User: The target is a bacterial GrpB family protein, with this sequence: MPRIIALTDYDPAWPGKYEQEARQIASIFGDQMISIHHIGSTAIPDIRAKPIIDIMVVVRELEKVEQFNPPMISLGYTPRGEMGIPGRRYFRKDTQEVRSHHVHVYQLGHKAIQTQLNFRDYLRAHPAKALAYSQLKSELARKFRTDPERYTESKTDFILEINRLAAIWRDQDS

The starting binder is a nanobody: QVQLVESGGGLVQPGRSLRLSCAASGYTLSDDITAWYRQAPGKQRELVASINLLGYTYYADSVKGRFTISRDNGKNTVYLQMNSLKPEDTAVYYCNVQFIDYWGQGTQVTVSS

Here is the predicted structure of the unmutated complex.
Amino acid sequence: MPRIIALTDYDPAWPGKYEQEARQIASIFGDQMISIHHIGSTAIPDIRAKPIIDIMVVVRELEKVEQFNPPMISLGYTPRGEMGIPGRRYFRKDTQEVRSHHVHVYQLGHKAIQTQLNFRDYLRAHPAKALAYSQLKSELARKFRTDPERYTESKTDFILEINRLAAIWRDQDS
Amino acid sequence: QVQLVESGGGLVQPGRSLRLSCAASGYTLSDDITAWYRQAPGKQRELVASINLLGYTYYADSVKGRFTISRDNGKNTVYLQMNSLKPEDTAVYYCNVQFIDYWGQGTQVTVSS
């Protein structure tokens, strides 16, 4: 079956789903886990998103993350290595054959950590920008319903601009 | 309703000590990761120390050996003991719990002669 871009309205249950999963992941990663965060569109209230919970884990030593593959598999995840982002370990979880969670593991100091947290925090603080992003995604999901590559590609300029604004905003919030 | 209340900040001379407290109500700190962050004027907020639900701790290199994070489950409170304070430690210190991404109001620490 071709992969379809299906957005839903914000679900107030998403923070609870993150919390529940984060507790289990924290128990697995033990002393390697420095921090854990809800990221991505489901971490931003009142915007439309694919109902996939994106979780970021910050660890001390990336090379030790594969040691956690067996318990992550037992939790229902498939390890995917870097999946195109150097310095990441990526895990995906399907619930009832539907993608439900993504886990992104980075070593402390990786640039993606601050970039993704800034993106989330900026949109949380700027409802007009969050609404604009939500409307863009809805428009692109209609246009590229069965073309996930074009959908993702077409969002890139907006995401990069938000990343730029978020970094400036974060520096001024001192 | 969840509340995180930081206390224990103040103005101190270099070399002295302070103990920060993060007292929680409506939420059990031993069920989450509690982190202390700090933000100095003109700098980005940085992670200083954390303690997870299993008791494992993390410390930023700039504070290792001087700061100690601990948790008192009976008082539902996380502490940051800050010894040998330096002017570079001057910042607003924030308490955060990560599974629900909730932040306290912050407490000012100023280290100056």

Where does it sit?

Model: Its CDRs cover the target helix around Arg23, the loop at Gly30 to Met33 and the strand that follows, also reaching Arg60, Leu108, Arg120 and Arg124. Its framework meets the target's C-terminal end. Numbering is sequential along each chain, with no antibody scheme. All structures and binding effects here are computed, not measured. Each mutant is compared with the template, the best design so far.

User: What does L53Y do in CDR2?

Model: It ranks about level with the template, which stays. Leu53 only grazes the target's Ala26, whereas tyrosine packs against it and hydrogen bonds to the backbone of Ala26 and Ser27. However, the binder's Ile33 loses its packing on target Met33, and its Ser50 loses a hydrogen bond to target Ile34. Gains and losses may cancel.

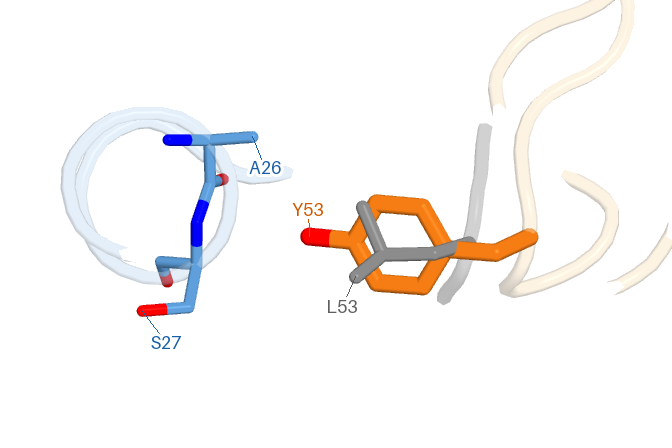
L53Y beside target Ala26 and Ser27, with the old side chain gray, the new one orange and target residues blue. Each close-up shows one of several predicted models, with close polar atoms joined by dashes; only those that persist from model to model count as bonds in the text.

User: How about Y58E, also in CDR2?

Model: Predicted affinity decreases, so the mutation is dropped. Tyr58 lies against the target's Ile34, Arg60 and Leu108. Glutamate keeps the first two and forms a salt bridge with Arg60, but misses Leu108. A framework hydrogen bond from Gly42 to target Ser174 also goes. The charge pair seems a poor trade for a ring covering two hydrophobic side chains.

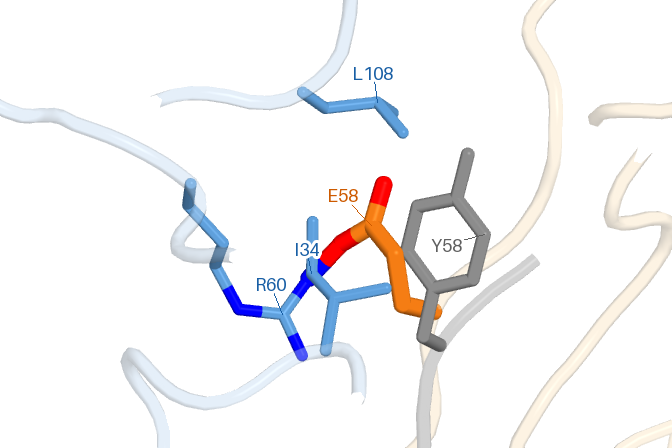
Y58E with target Ile34, Arg60 and Leu108.

User: And N52Y?

Model: This mutant ranks far lower and is set aside. In the template, Asn52 of CDR2 hydrogen bonds to the backbone of the target's Gly30. With tyrosine, the prediction finds no reliable placement for the nanobody, so there are no new contacts to read. A small amide plausibly suits this close approach to the loop better than a bulky ring.

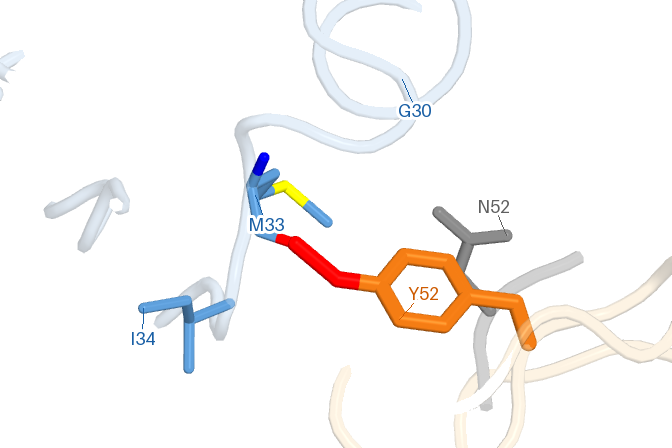
N52Y with target Gly30, Met33 and Ile34.

User: What happens with Y56F and F99G together?

Model: The pair comes out far behind in the prediction, and neither is kept. Tyr56 in CDR2 rests on the target's Gly30 and Asp31. Phe99 in CDR3 lies across target Ala22, Arg23, Ala26 and Ile36, between helix and strand. The mutant's binding mode is uncertain. Removing the whole side chain at 99 looks more disruptive than removing a hydroxyl at 56, but the effects are not separated.

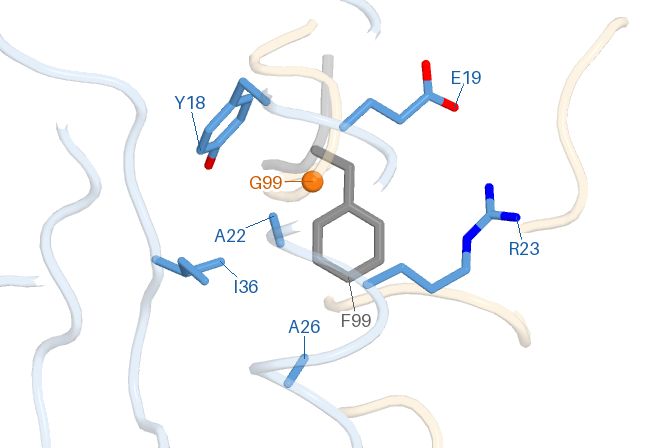
F99G with target Tyr18, Glu19, Ala22, Arg23, Ala26 and Ile36.

User: What about D101L in CDR3?

Model: It ranks worse, so Asp101 stays. The aspartate forms salt bridges with the target's Arg120 and Arg124. Leucine gives up both and packs on target His38 instead, which apparently does not make up for losing a negative charge beside two arginines.

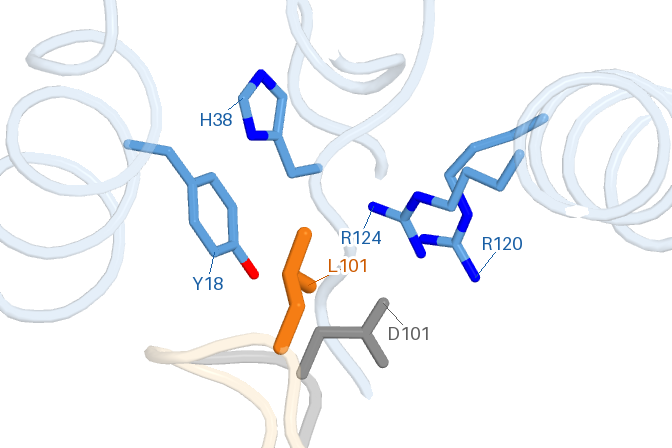
D101L with target Tyr18, His38, Arg120 and Arg124.

User: How does Y56L with T57K fare?

Model: Predicted affinity decreases, and the template is unchanged. Leu56 still touches the target's Asp31 but no longer Gly30. Its CDR2 neighbor Lys57 keeps the backbone hydrogen bond that threonine makes to target Arg60, while the binder's Gly42 loses its bond. A positive charge near Arg60 could be unfavorable, though the contacts do not show which mutation is responsible.

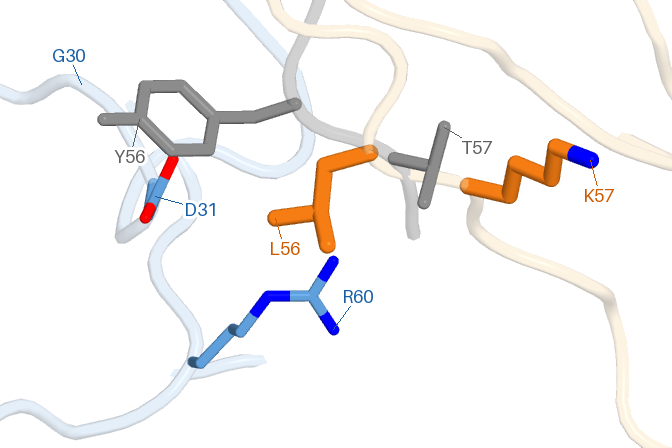
Y56L and T57K with target Gly30, Asp31 and Arg60.

User: And Y58F with F99Y?

Model: This mutant ranks lower and is not carried forward. Both rings keep the same target partners: Ile34, Arg60 and Leu108 for position 58, and Ala22, Arg23, Ala26 and Ile36 for position 99. Only the distant Gly42 bond disappears, so the contacts explain little. One possibility is that the added hydroxyl at 99 sits poorly on a largely nonpolar patch.

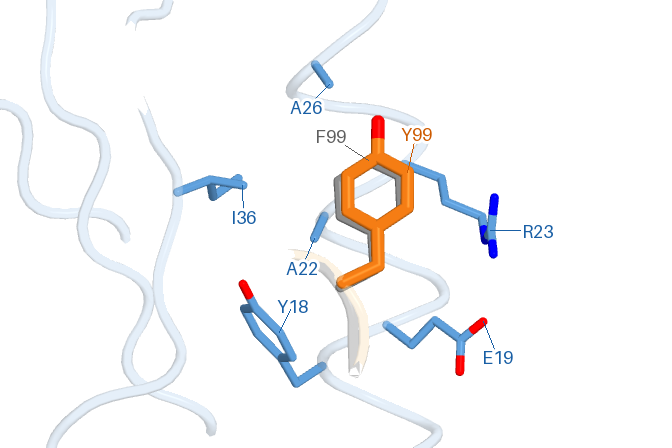
F99Y with target Tyr18, Glu19, Ala22, Arg23, Ala26 and Ile36.

User: What do F99E and D101Q do?

Model: Together they rank far worse, and both are discarded. No trustworthy complex emerges. Glutamate replaces the ring covering the target's alanines and Ile36 with a charge, and glutamine removes the charge that pairs with target Arg120 and Arg124. Either change could be costly.

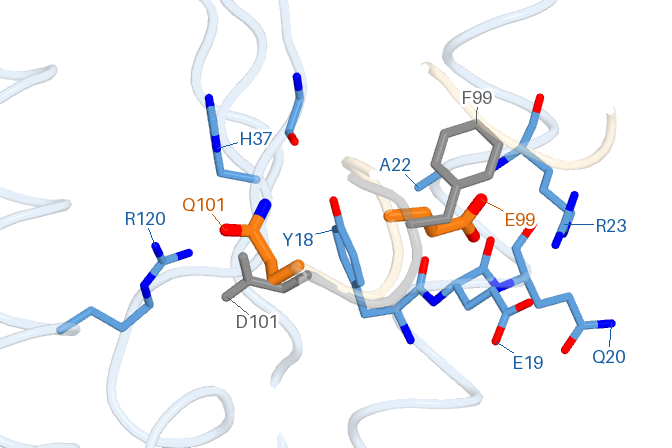
F99E and D101Q, laid onto the template's pose, with target residues including Ala22, Arg23, Ile36 and Arg120.

User: How about Y56R with F99L?

Model: Predicted affinity decreases sharply, so the template stands. The nanobody's position is too uncertain to assign contacts. In principle, arginine could pair with the target's Asp31, and leucine keeps position 99 hydrophobic. Leucine may lack the broad, flat face that spans helix and strand, but Arg56 could also contribute to the drop.

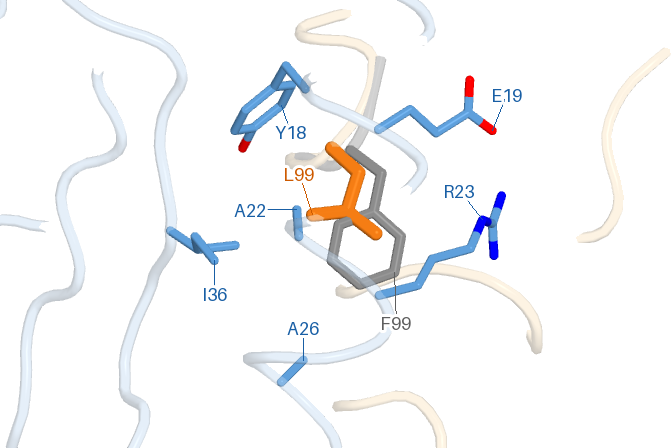
F99L, laid onto the template's pose, with target Tyr18, Glu19, Ala22, Arg23, Ala26 and Ile36.

User: What about D31E in CDR1, combined with N52L?

Model: The mutant comes out far behind in the prediction and is dropped. The binder's residue 31 hydrogen bonds to target Arg23 through its backbone, and glutamate preserves that. Leu52 cannot make asparagine's hydrogen bond to target Gly30 and only brushes the loop. The binder's Tyr56 also slips off Gly30, and its Gly42 bond is lost. Given N52Y, position 52 is the likelier cause, although D31E is not tested alone.

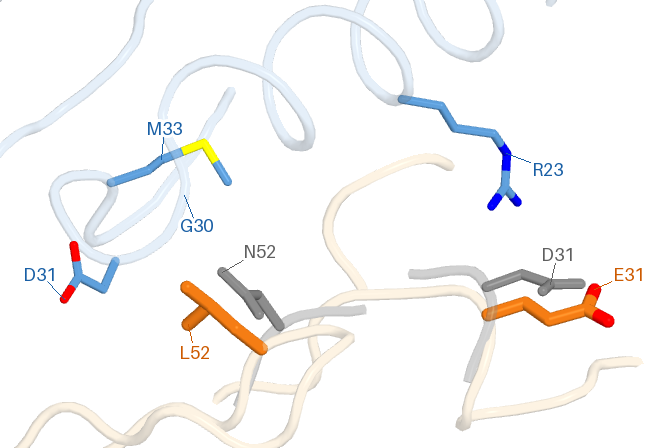
N52L and D31E with target Arg23, Gly30, Asp31 and Met33.

User: And L54G with F99W?

Model: They rank far lower, and neither is retained. Leu54 in CDR2 has only a glancing contact with the target's Gly30, and the mutant has no dependable docked structure. Tryptophan may be too large for the space Phe99 occupies, or glycine may loosen CDR2.

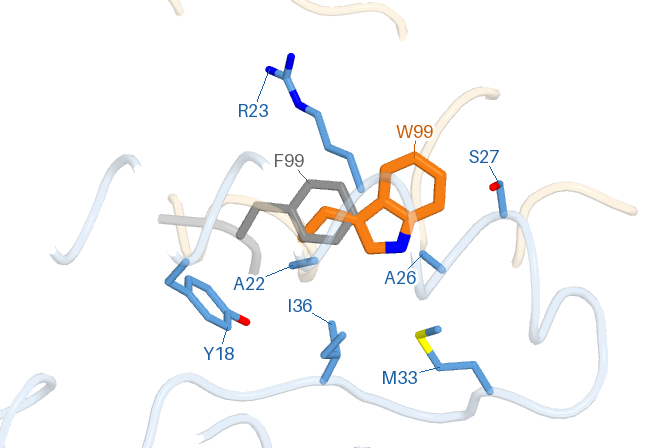
F99W with target residues including Ala22, Arg23, Ala26 and Ile36.

User: What happens with I33L in CDR1, together with Y58F?

Model: This mutant ranks higher and becomes the template, with both mutations. Ile33 packs on the target's Met33, whereas leucine only skims Met33, Ile34 and Ser35. Phe58 stays on target Ile34 and Leu108 but leaves Arg60. The Gly42 bond goes again, so it appears dispensable.

These contacts do not explain the gain. A fully nonpolar ring may suit Ile34 and Leu108, but neither mutation is tested alone. The result does make F99Y the more suspect partner in the earlier pairing with Y58F.

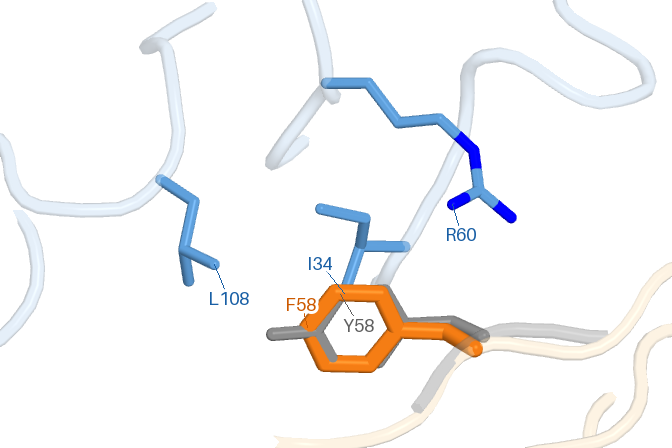
Y58F with target Ile34, Arg60 and Leu108.

User: What does L54N do?

Model: Predicted affinity increases, and Asn54 joins the template. Leucine's faint contact with the target's Gly30 gives way to no consistent target contact, and the binder's Tyr56 also leaves Gly30. No new interaction accounts for the result. Perhaps a polar residue better suits a loop position that buries so little against the target.

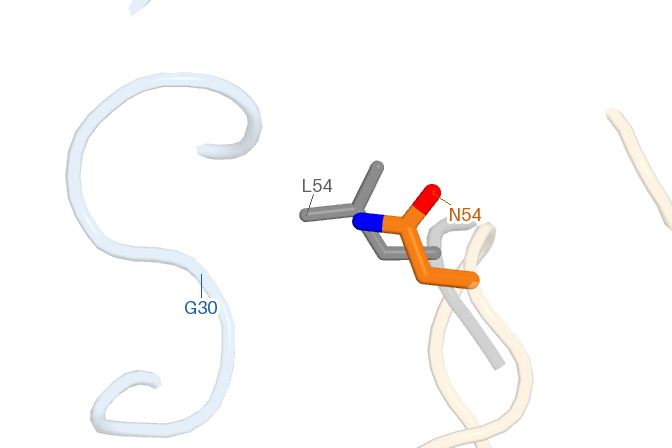
L54N beside target Gly30.

User: How about Y56F with F99R?

Model: The pair ranks far worse, leaving the template as it is. No credible arrangement of the complex is predicted. Tyr56 now rests only on the target's Asp31, while Phe99 still covers its patch between helix and strand. Arginine would put a positive charge on that mostly nonpolar surface, next to target Arg23. That is a plausible cause, though Y56F cannot be cleared.

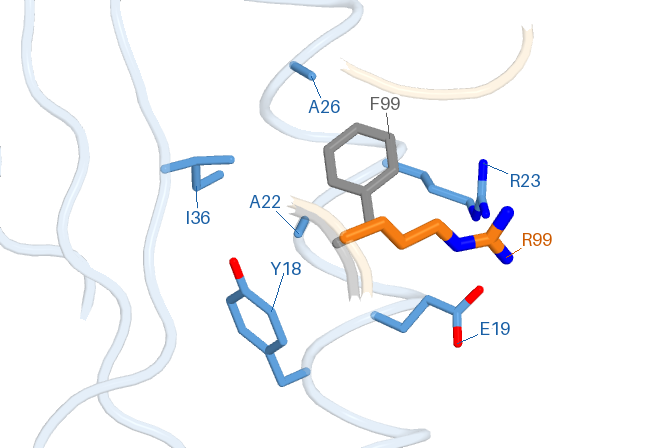
F99R, laid onto the template's pose, with target Tyr18, Glu19, Ala22, Arg23, Ala26 and Ile36.

User: And L53P with Y56S?

Model: This mutant comes out ahead in the prediction, and both mutations enter the template. Position 53 has no lasting target contact as leucine or proline. Ser56 keeps tyrosine's packing on the target's Asp31 and adds a hydrogen bond to it. The binder's Asn54 now bonds to that aspartate too, and its Asn52 gains a bond to the backbone of target Met33. Serine may let CDR2 settle closer, and proline may steady its shape, but their contributions cannot be separated.

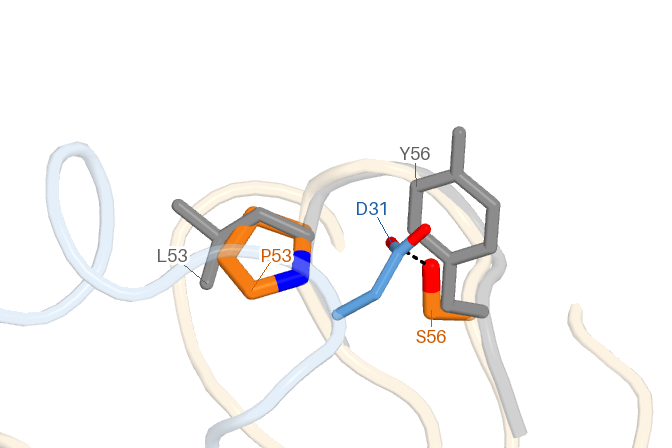
Y56S and L53P with target Asp31.

User: Which design is best overall?

Model: The current template, carrying I33L, L53P, L54N, Y56S and Y58F. It ranks far higher than the starting nanobody, and its interface is predicted with confidence, although real binding is untested.

Its sequence is: QVQLVESGGGLVQPGRSLRLSCAASGYTLSDDLTAWYRQAPGKQRELVASINPNGSTFYADSVKGRFTISRDNGKNTVYLQMNSLKPEDTAVYYCNVQFIDYWGQGTQVTVSS

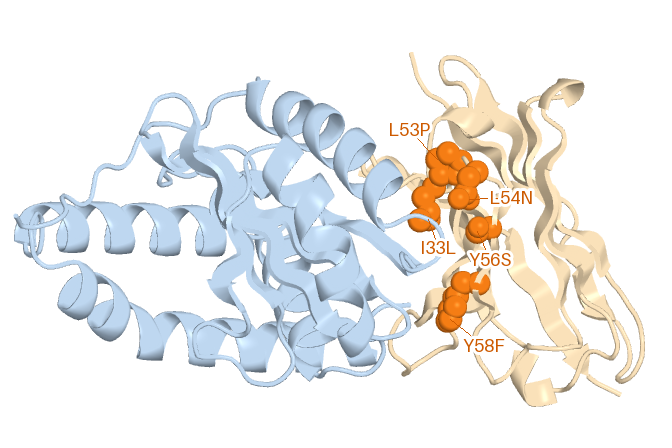
The whole final complex, with the target pale blue, the binder pale orange and side chains that differ from the start as orange spheres.

User: What does this target want from a binder?

Model: The predictions favor two aromatic anchors: Phe99 on the target's Ala22, Arg23, Ala26 and Ile36, and Phe58 on its Ile34 and Leu108. Every mutant replacing Phe99 ranks lower, although each also carries a second mutation.

Facing the target loop from Gly30 to Met33, they favor small polar side chains, with Asn52 bonding to its backbone and Asn54 and Ser56 to its Asp31. Position 101 is best left acidic, and in the final design it pairs with target Arg124. The binder's Tyr27 and Gln98 and the framework's Gln39 and Gln44 add hydrogen bonds, but their importance is untested.

The predictions argue against bulky or hydrophobic residues at 52, exchanging the ring at 58 for an acid, neutralizing 101, and moving away from phenylalanine at 99.